# Substitutions in a nanobody designed against a DUF4259 protein

The target is a DUF4259 domain-containing protein from Intrasporangiaceae.

Target sequence: MGAWGTGPFQNDEALDFVAAVEEAGRSGRLGALGRPLEHVVRSGDYLIAPDVTEAVAAAGVVGAVLNPTESAGEPGLPEWAAQVPPERLDNELVELARRALRRALQPHDNEAYELWAEAGADAQWQDDVRRVLGWLGDRDD

Starting nanobody, numbered sequentially along the chain: QVQLVESGGGLVQPGRSLRLSCAASGYTIGFYVVAWYRQAPGKQRELVASIFSDGTTNYADSVKGRFTISRDNGKNTVYLQMNSLKPEDTAVYYCNVVFSEYWGQGTQVTVSS

The predicted pose of the binder on its target:
């Protein structure tokens, strides 16, 4: 449908996705967040733009729950994210989010990257993806 | 039904100006990133300029300083002001809402030496 910025929630796909996660209810939210992350990480194929934007939005929610200070005021961040206790996010989900964002940063087989690059905004988009990765904290173990 | 219509193209002498319009219906383009692209015969489509909802703009190096992208949300329209036109600017110009399948039909700009 369209984008209005390069941030994790500044496109229609991201907003539709986070609305769907909210509708999954408290018991379904973690599974709903994990699906696009797992798809991006495990796919050996070309990633279409919705795959990547949903993964970045999912990682953005996970990151905002873990780091509400750094993510405060992020355009489009869903209000319900503040209601998720950080202890509900297991380490496997957080690591999956990190891996998904690292895949999103790779230009090859990545329609989201290609569309932003064609519009002259690939560097800005990648900076925003790295910013979300920072919300997740590291780590190296 | 979403429709983007480009207009304002034409045949002009080098050094002259044209203003292209991308008018939208069925869709509020003021919320979105909009880009102008151009394609000359036998060449790949290339970015000319883009404008974000916050007013941020990007320009191809070949048009920087000569072209200005702008929008008028009251008219649901994005513009491309093209000054100091050169024969190298000859192309079909297209507008597009970035991350969408919405494209205009294109408008021909011909700069004859």
């Amino acid at each position: 449908m369209g984008a209005w910025g390069t941030g994790p929630f500044q496109n229609d796909e991201a907003l539709d996705f986070v609305a769907a996660v909210e509708e999954a209810g408290r018991s379904g939210r973690l599974g709903a967040l994990g699906r696009p992350l797992e798809h991006v990480v495990r796919s050996g194929d070309y990633l279409i733009a919705p795959d990547v934007t949903e993964a970045v939005a999912a990682a953005g929610v996970v990151g905002a729950v873990l780091n509400p200070t750094e993510s405060a005021g992020e355009p489009g961040l869903p209000e319900w994210a503040a209601q998720v206790p950080p202890e509900r996010l297991d380490n496997e989900l957080v690591e999956l989010a990190r891996r998904a964002l690292r895949r999103a940063l790779q230009p090859h087989d990545n329609e989201a990257y290609e569309l932003w690059a064609e519009a002259g905004a690939d560097a800005q988009w990648q900076d925003d993806v790295r910013r979300v990765l920072g919300w997740l904290g590291d780590r190296d173990d | 039904q979403v429709q983007l219509v480009e207009s304002g193209g034409g045949l002009v002498q080098p050094g002259r100006s044209l203003r292209l319009s991308c008018a939208a219906s069925g869709y509020t383009i003021g919320f979105y990133v909009v880009a102008w692209y151009r394609q000359a015969p036998g060449k790949q489509r290339e970015l000319v300029a883009s404008i974000f909802s916050d007013g941020t703009t990007n320009y191809a190096d070949s048009v920087k300083g000569r072209f200005t992208i702008s929008r008028d949300n009251g008219k649901n329209t994005v513009y491309l002001q093209m000054n100091s036109l050169k024969p190298e600017d000859t192309a079909v110009y297209y507008c597009n809402v970035v991350f969408s399948e919405y494209w205009g039909q294109g408008t021909q700009v011909t700069v004859s030496s």

All structures and binding outcomes described here are computed predictions, not measurements.

1. Tyr32Ser replaces a binder tyrosine in CDR1 that rests against target Gly2, Ala3, Trp4 and Asp12 and hydrogen bonds to that aspartate. The mutant comes out far behind in the prediction, so the starting design remains the parent. No reliable bound arrangement emerges, perhaps because serine is too short to cover this patch.

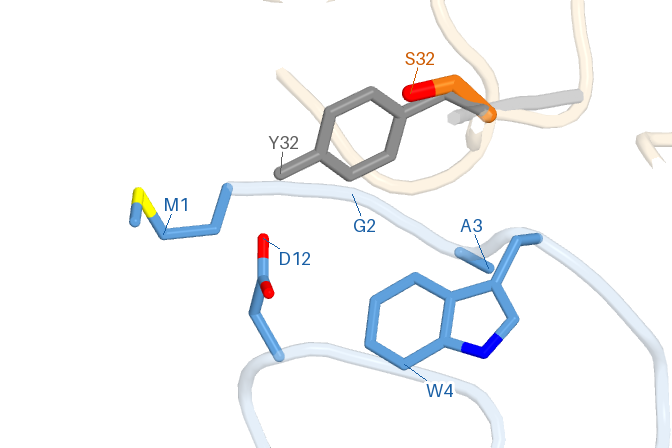
Tyr32Ser, with the old side chain gray, the new one orange and target residues, including Trp4 and Asp12, blue. Each close-up shows one of several predicted models, with close polar atoms joined by dashes; some don't hold up in repeat predictions, and the text doesn't count them.

2. Tyr32Asn changes the same tyrosine, while Ser53Asn replaces a CDR2 serine that hydrogen bonds to the backbone of target Trp4. Together they are expected to hurt badly. Asn32 bonds to the target's Ala3 backbone, and Asn53 only grazes Trp4. Losing the ring and its Asp12 bond is a plausible cause, although either substitution could contribute.

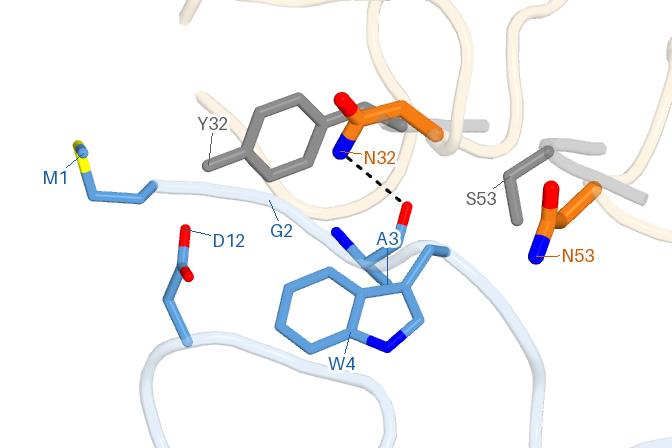
Tyr32Asn and Ser53Asn beside target Ala3, Trp4 and Asp12.

3. Ser53Gly removes the side chain from the serine bonded to target Trp4. This mutant comes out ahead in the prediction and becomes the parent. Gly53 bonds to Trp4 backbone to backbone, while binder Tyr27 and Val98 lose hydrogen bonds to target Met1 and Ala3, respectively. Glycine's flexibility may suit the loop, but the contacts alone don't explain the gain.

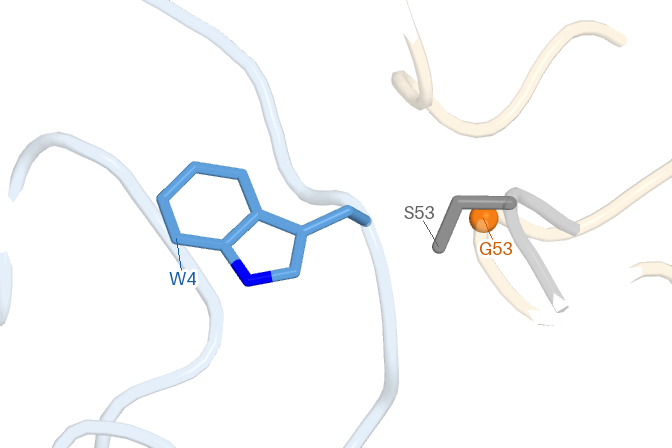
Ser53Gly next to target Trp4.

4. Tyr32Ala removes the ring beside target Asp12, and Phe99Tyr adds a hydroxyl to a CDR3 ring nestled against target Gly2, Thr53, Ala112, Leu115 and Trp116. The prediction puts the pair far behind. Tyr99 keeps most of those neighbors and hydrogen bonds to Thr53, whereas Ala32 barely reaches target Ala3 and Trp4, making the alanine the likelier problem.

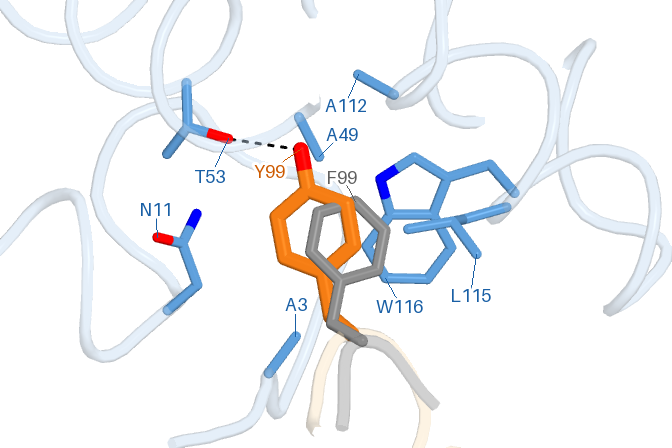
Phe99Tyr among target residues including Thr53, Leu115 and Trp116.

5. Phe99Tyr, at the ring against target Leu115 and Trp116, now comes with Asn58Gly, at a CDR2 residue that hydrogen bonds to target Gln124. The predicted result is a tie, and the parent stays. Tyr99 again bonds to target Thr53, while Gly58 has no lasting contact. Both substitutions may be tolerated, or their effects may cancel.

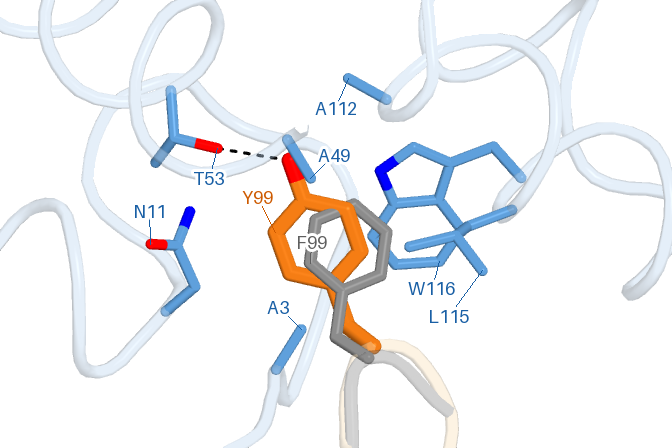
Phe99Tyr with target Asn11, Thr53, Trp116 and their neighbors.

6. Tyr32His puts a smaller ring where tyrosine covers target Gly2 through Trp4 and bonds to Asp12. It is expected to hurt. Histidine still lies against Gly2, Ala3 and Trp4 but loses Asp12, which suggests that reaching the aspartate matters in addition to the packing.

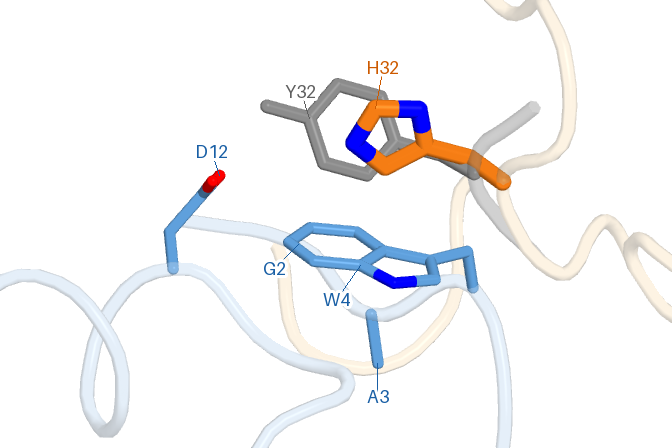
Tyr32His beside target Gly2, Ala3, Trp4 and Asp12.

7. Tyr32Arg and Phe99Met replace the rings that meet target Asp12 and the Leu115 and Trp116 patch, respectively. The mutant comes out about level in the prediction and is not kept. Arg32 lies against target Ala3 and Trp4 and forms a salt bridge with Asp12, while Met99 contacts Ala3, Leu115 and Trp116. A charge pair and a flexible hydrophobic chain may each do much of the old ring's job.

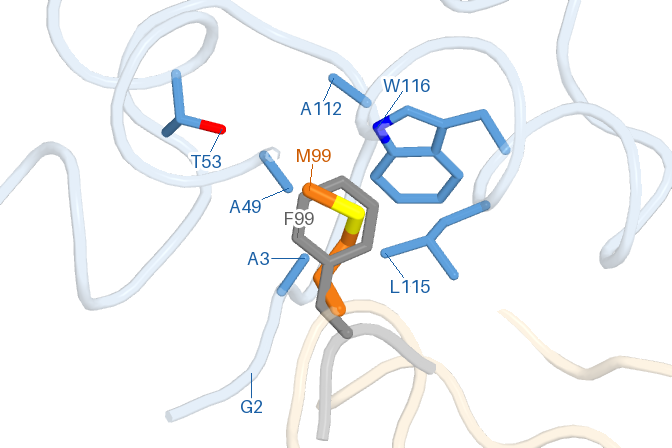
Phe99Met among target residues including Ala3, Leu115 and Trp116.

8. Phe31Asn in CDR1 and Ser100Thr in CDR3 alter peripheral residues: Phe31 brushes target Ala3 and Trp4, and Ser100 brushes Met1. The pair is expected to help, and both substitutions join the parent. The new residues also touch only lightly, and binder Arg45 loses its salt bridge to target Glu118. These contacts don't account for the gain, and neither substitution can be credited alone.

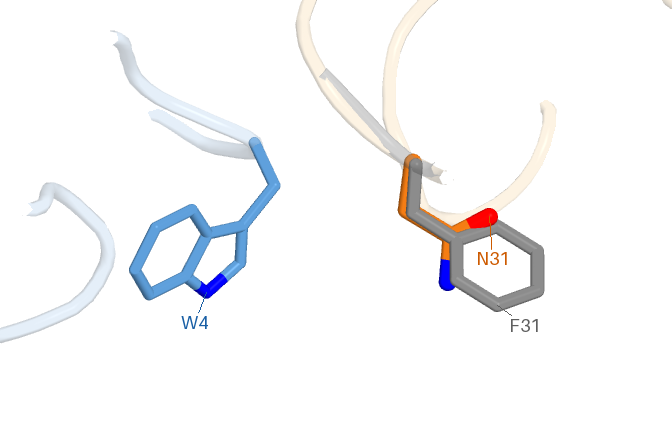
Phe31Asn near target Trp4.

9. Val33Arg replaces a CDR1 valine that sits against target Trp4 and Trp116 and shares a backbone hydrogen bond with Ala3. In the prediction, this mutant falls far behind. It has no dependable placement on the target, probably because a long, charged side chain fits poorly against the two tryptophans.

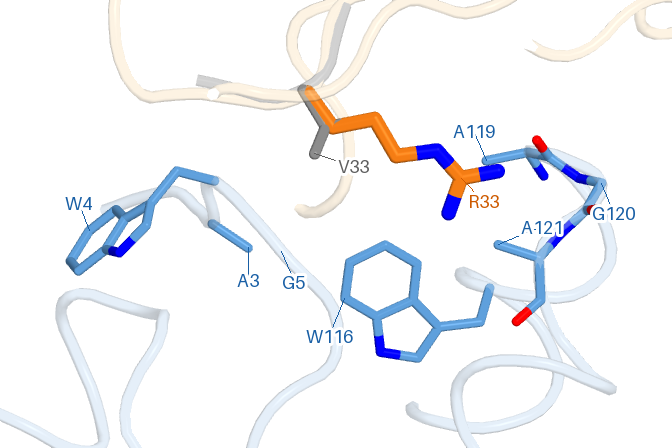
Val33Arg laid onto the parent's pose, near target Ala3, Trp4 and Trp116.

10. Val33Ala trims the valine touching those tryptophans, and Gly53Ser restores serine where glycine bonds to target Trp4. The combination is expected to hurt greatly. Both backbone bonds survive and Ser53 adds contact with Trp4, but Ala33 leans on neither tryptophan. Lost hydrophobic packing likely compounds the reversal of an earlier favorable substitution.

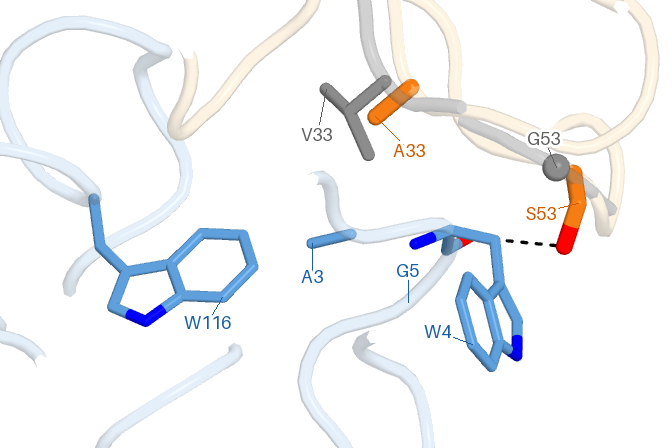
Val33Ala and Gly53Ser with target Ala3, Trp4, Gly5 and Trp116.

11. Tyr32Gly removes the side chain bonded to target Asp12, while Gly53Phe adds a bulky ring at the backbone contact with target Trp4. The mutant lands far behind in the prediction. No convincing complex forms, which could reflect the missing tyrosine, crowding at position 53, or both.

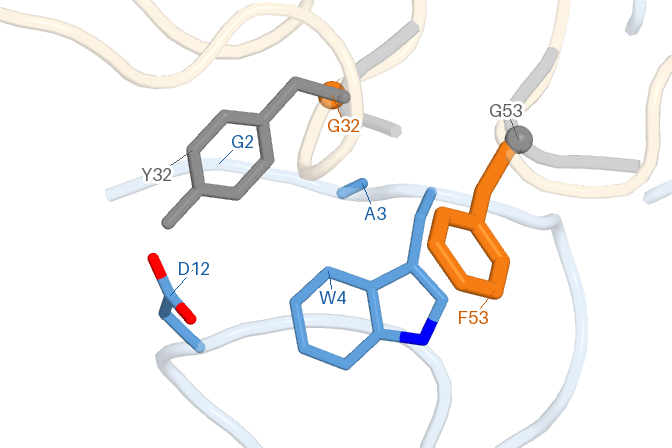
Tyr32Gly and Gly53Phe near target Gly2, Ala3, Trp4 and Asp12.

12. Ser50Leu replaces a CDR2 serine that hydrogen bonds to the backbone of target Ala119. Little change is expected, and the parent stands. Leucine cannot make that side-chain bond and only skims target Ala119 and Ala121. Binder Phe52 loses much of its packing, but Arg45 regains its salt bridge to target Glu118 and Val98 meets target Trp116, possibly in compensation.

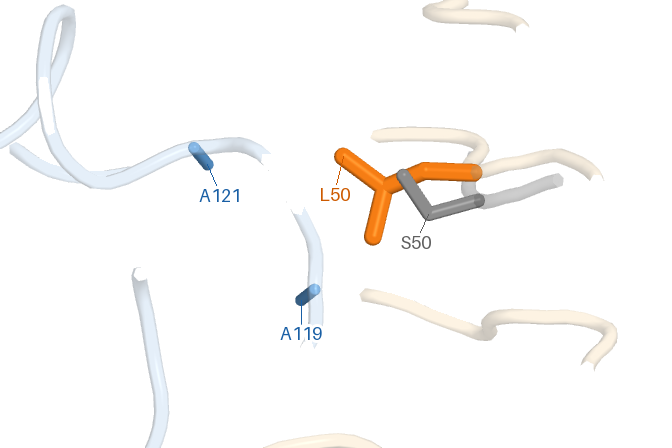
Ser50Leu beside target Ala119 and Ala121.

13. Phe99Ser takes away the ring lying against target Ala49, Thr53, Ala112, Leu115 and Trp116. This is expected to hurt severely. Serine makes only glancing contact with Leu115 and the target's first residues, and is probably too small and polar for this mostly hydrophobic patch.

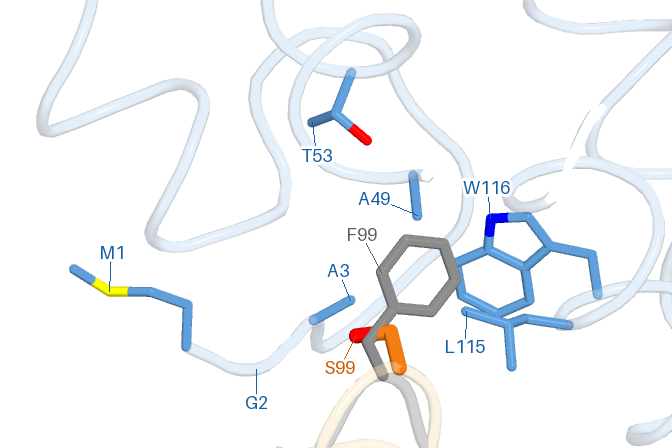
Phe99Ser among target residues including Ala49, Leu115 and Trp116.

14. Tyr32His returns on the parent that now carries Asn31 and Thr100, where tyrosine still contacts target Gly2 through Trp4 and Asp12. Once more it comes out behind in the prediction. Histidine holds on to only Gly2 and Trp4, strengthening the inference that the Asp12 interaction matters.

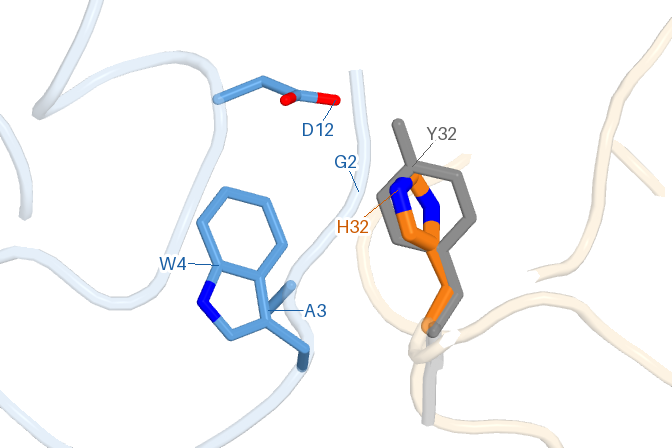
Tyr32His with target Gly2, Ala3, Trp4 and Asp12.

15. Tyr102Trp enlarges a CDR3 residue that has no consistent contact with the target. The prediction is essentially unchanged, and the substitution is left out. Tryptophan finds no stable partner either, so the extra bulk seems to sit outside the interface.

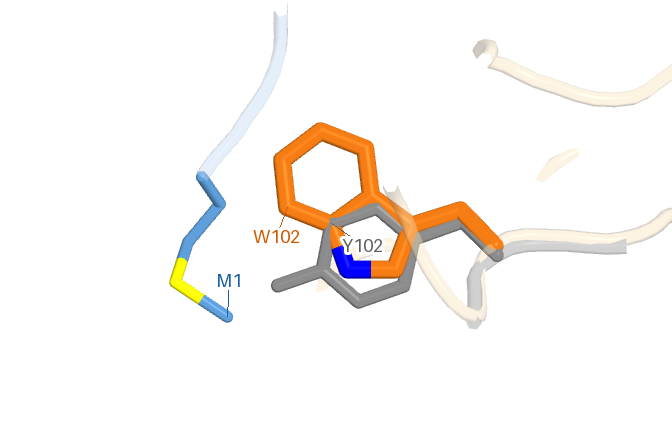
Tyr102Trp shown with target Met1.

16. Phe99Met, now alone, replaces the ring spanning target Ala49, Thr53, Ala112, Leu115 and Trp116. It comes out roughly even in the prediction, so Phe99 stays. Methionine retains Leu115 and Trp116, and binder Val98 also comes to rest on Trp116. Covering those two residues may be the main job of position 99.

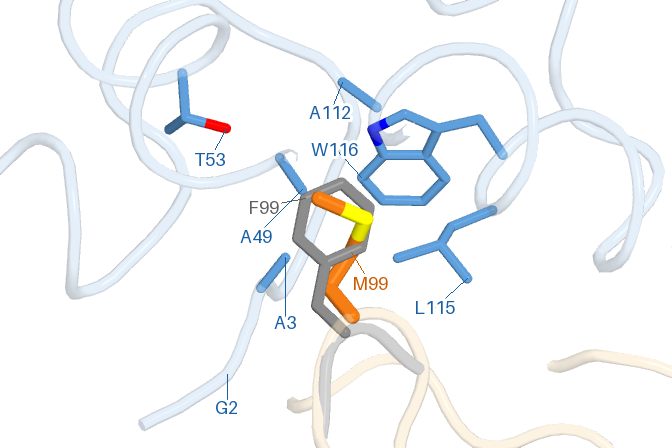
Phe99Met with target Thr53, Leu115, Trp116 and their neighbors.

17. Phe52Leu shrinks a CDR2 side chain that presses against target Gly5, Thr6, Trp116 and Ala121. The mutant comes out ahead in the prediction and is kept. Leu52 only grazes target Trp4 and Thr6, but binder Ser50 now packs against target Ala119, and Asn58 against target Gly120. The smaller residue may let CDR2 settle closer, although Phe99 gives up target Thr53 and Ala112.

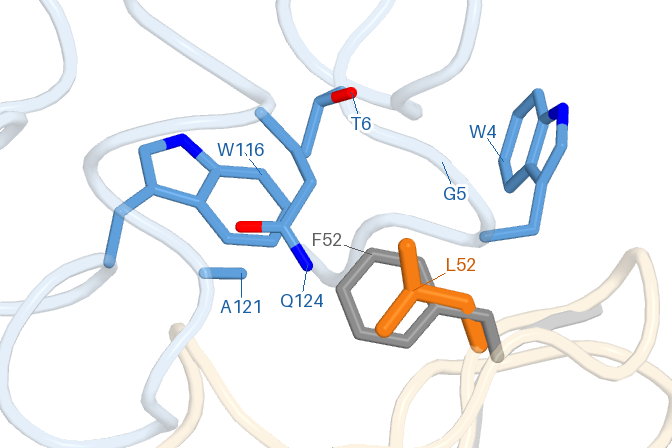
Phe52Leu near target residues including Gly5, Thr6, Trp116 and Ala121.

The best design combines Phe31Asn, Phe52Leu, Ser53Gly and Ser100Thr. It comes out far ahead of the start in the prediction, with a confidently modeled interface.

Final sequence: QVQLVESGGGLVQPGRSLRLSCAASGYTIGNYVVAWYRQAPGKQRELVASILGDGTTNYADSVKGRFTISRDNGKNTVYLQMNSLKPEDTAVYYCNVVFTEYWGQGTQVTVSS

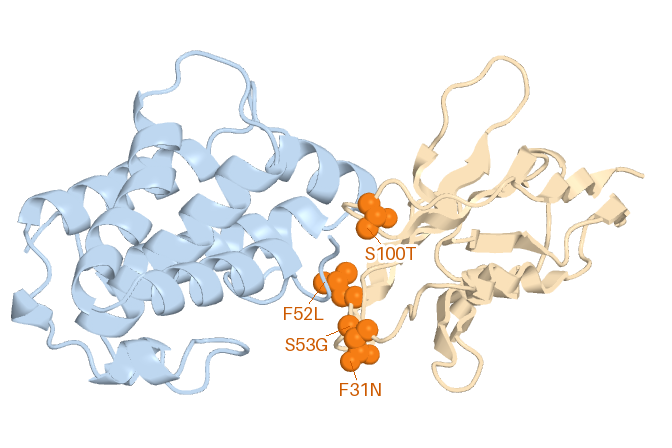
The final complex, with the target pale blue, the binder pale orange and side chains that differ from the start as orange spheres.

Against this target, the predictions favor an interface built on binder positions 32, 33 and 99. Position 32 does best with a side chain that both covers target Ala3 and Trp4 and engages Asp12: tyrosine, or possibly arginine, which appears only alongside Met99. Position 33 favors a compact, hydrophobic valine against target Trp4 and Trp116. Position 99 needs hydrophobic bulk over target Leu115 and Trp116, with phenylalanine and methionine about equal.

Around that core, binder Tyr37, Leu47, Ser50, Asn58 and Val98 meet target Glu118 through Gly120. The predictions prefer the smaller Leu52 and Gly53 in CDR2, and Asn31 with Thr100 as a pair at the edge. They argue against small residues or histidine at 32, arginine and probably alanine at 33, and serine at 99.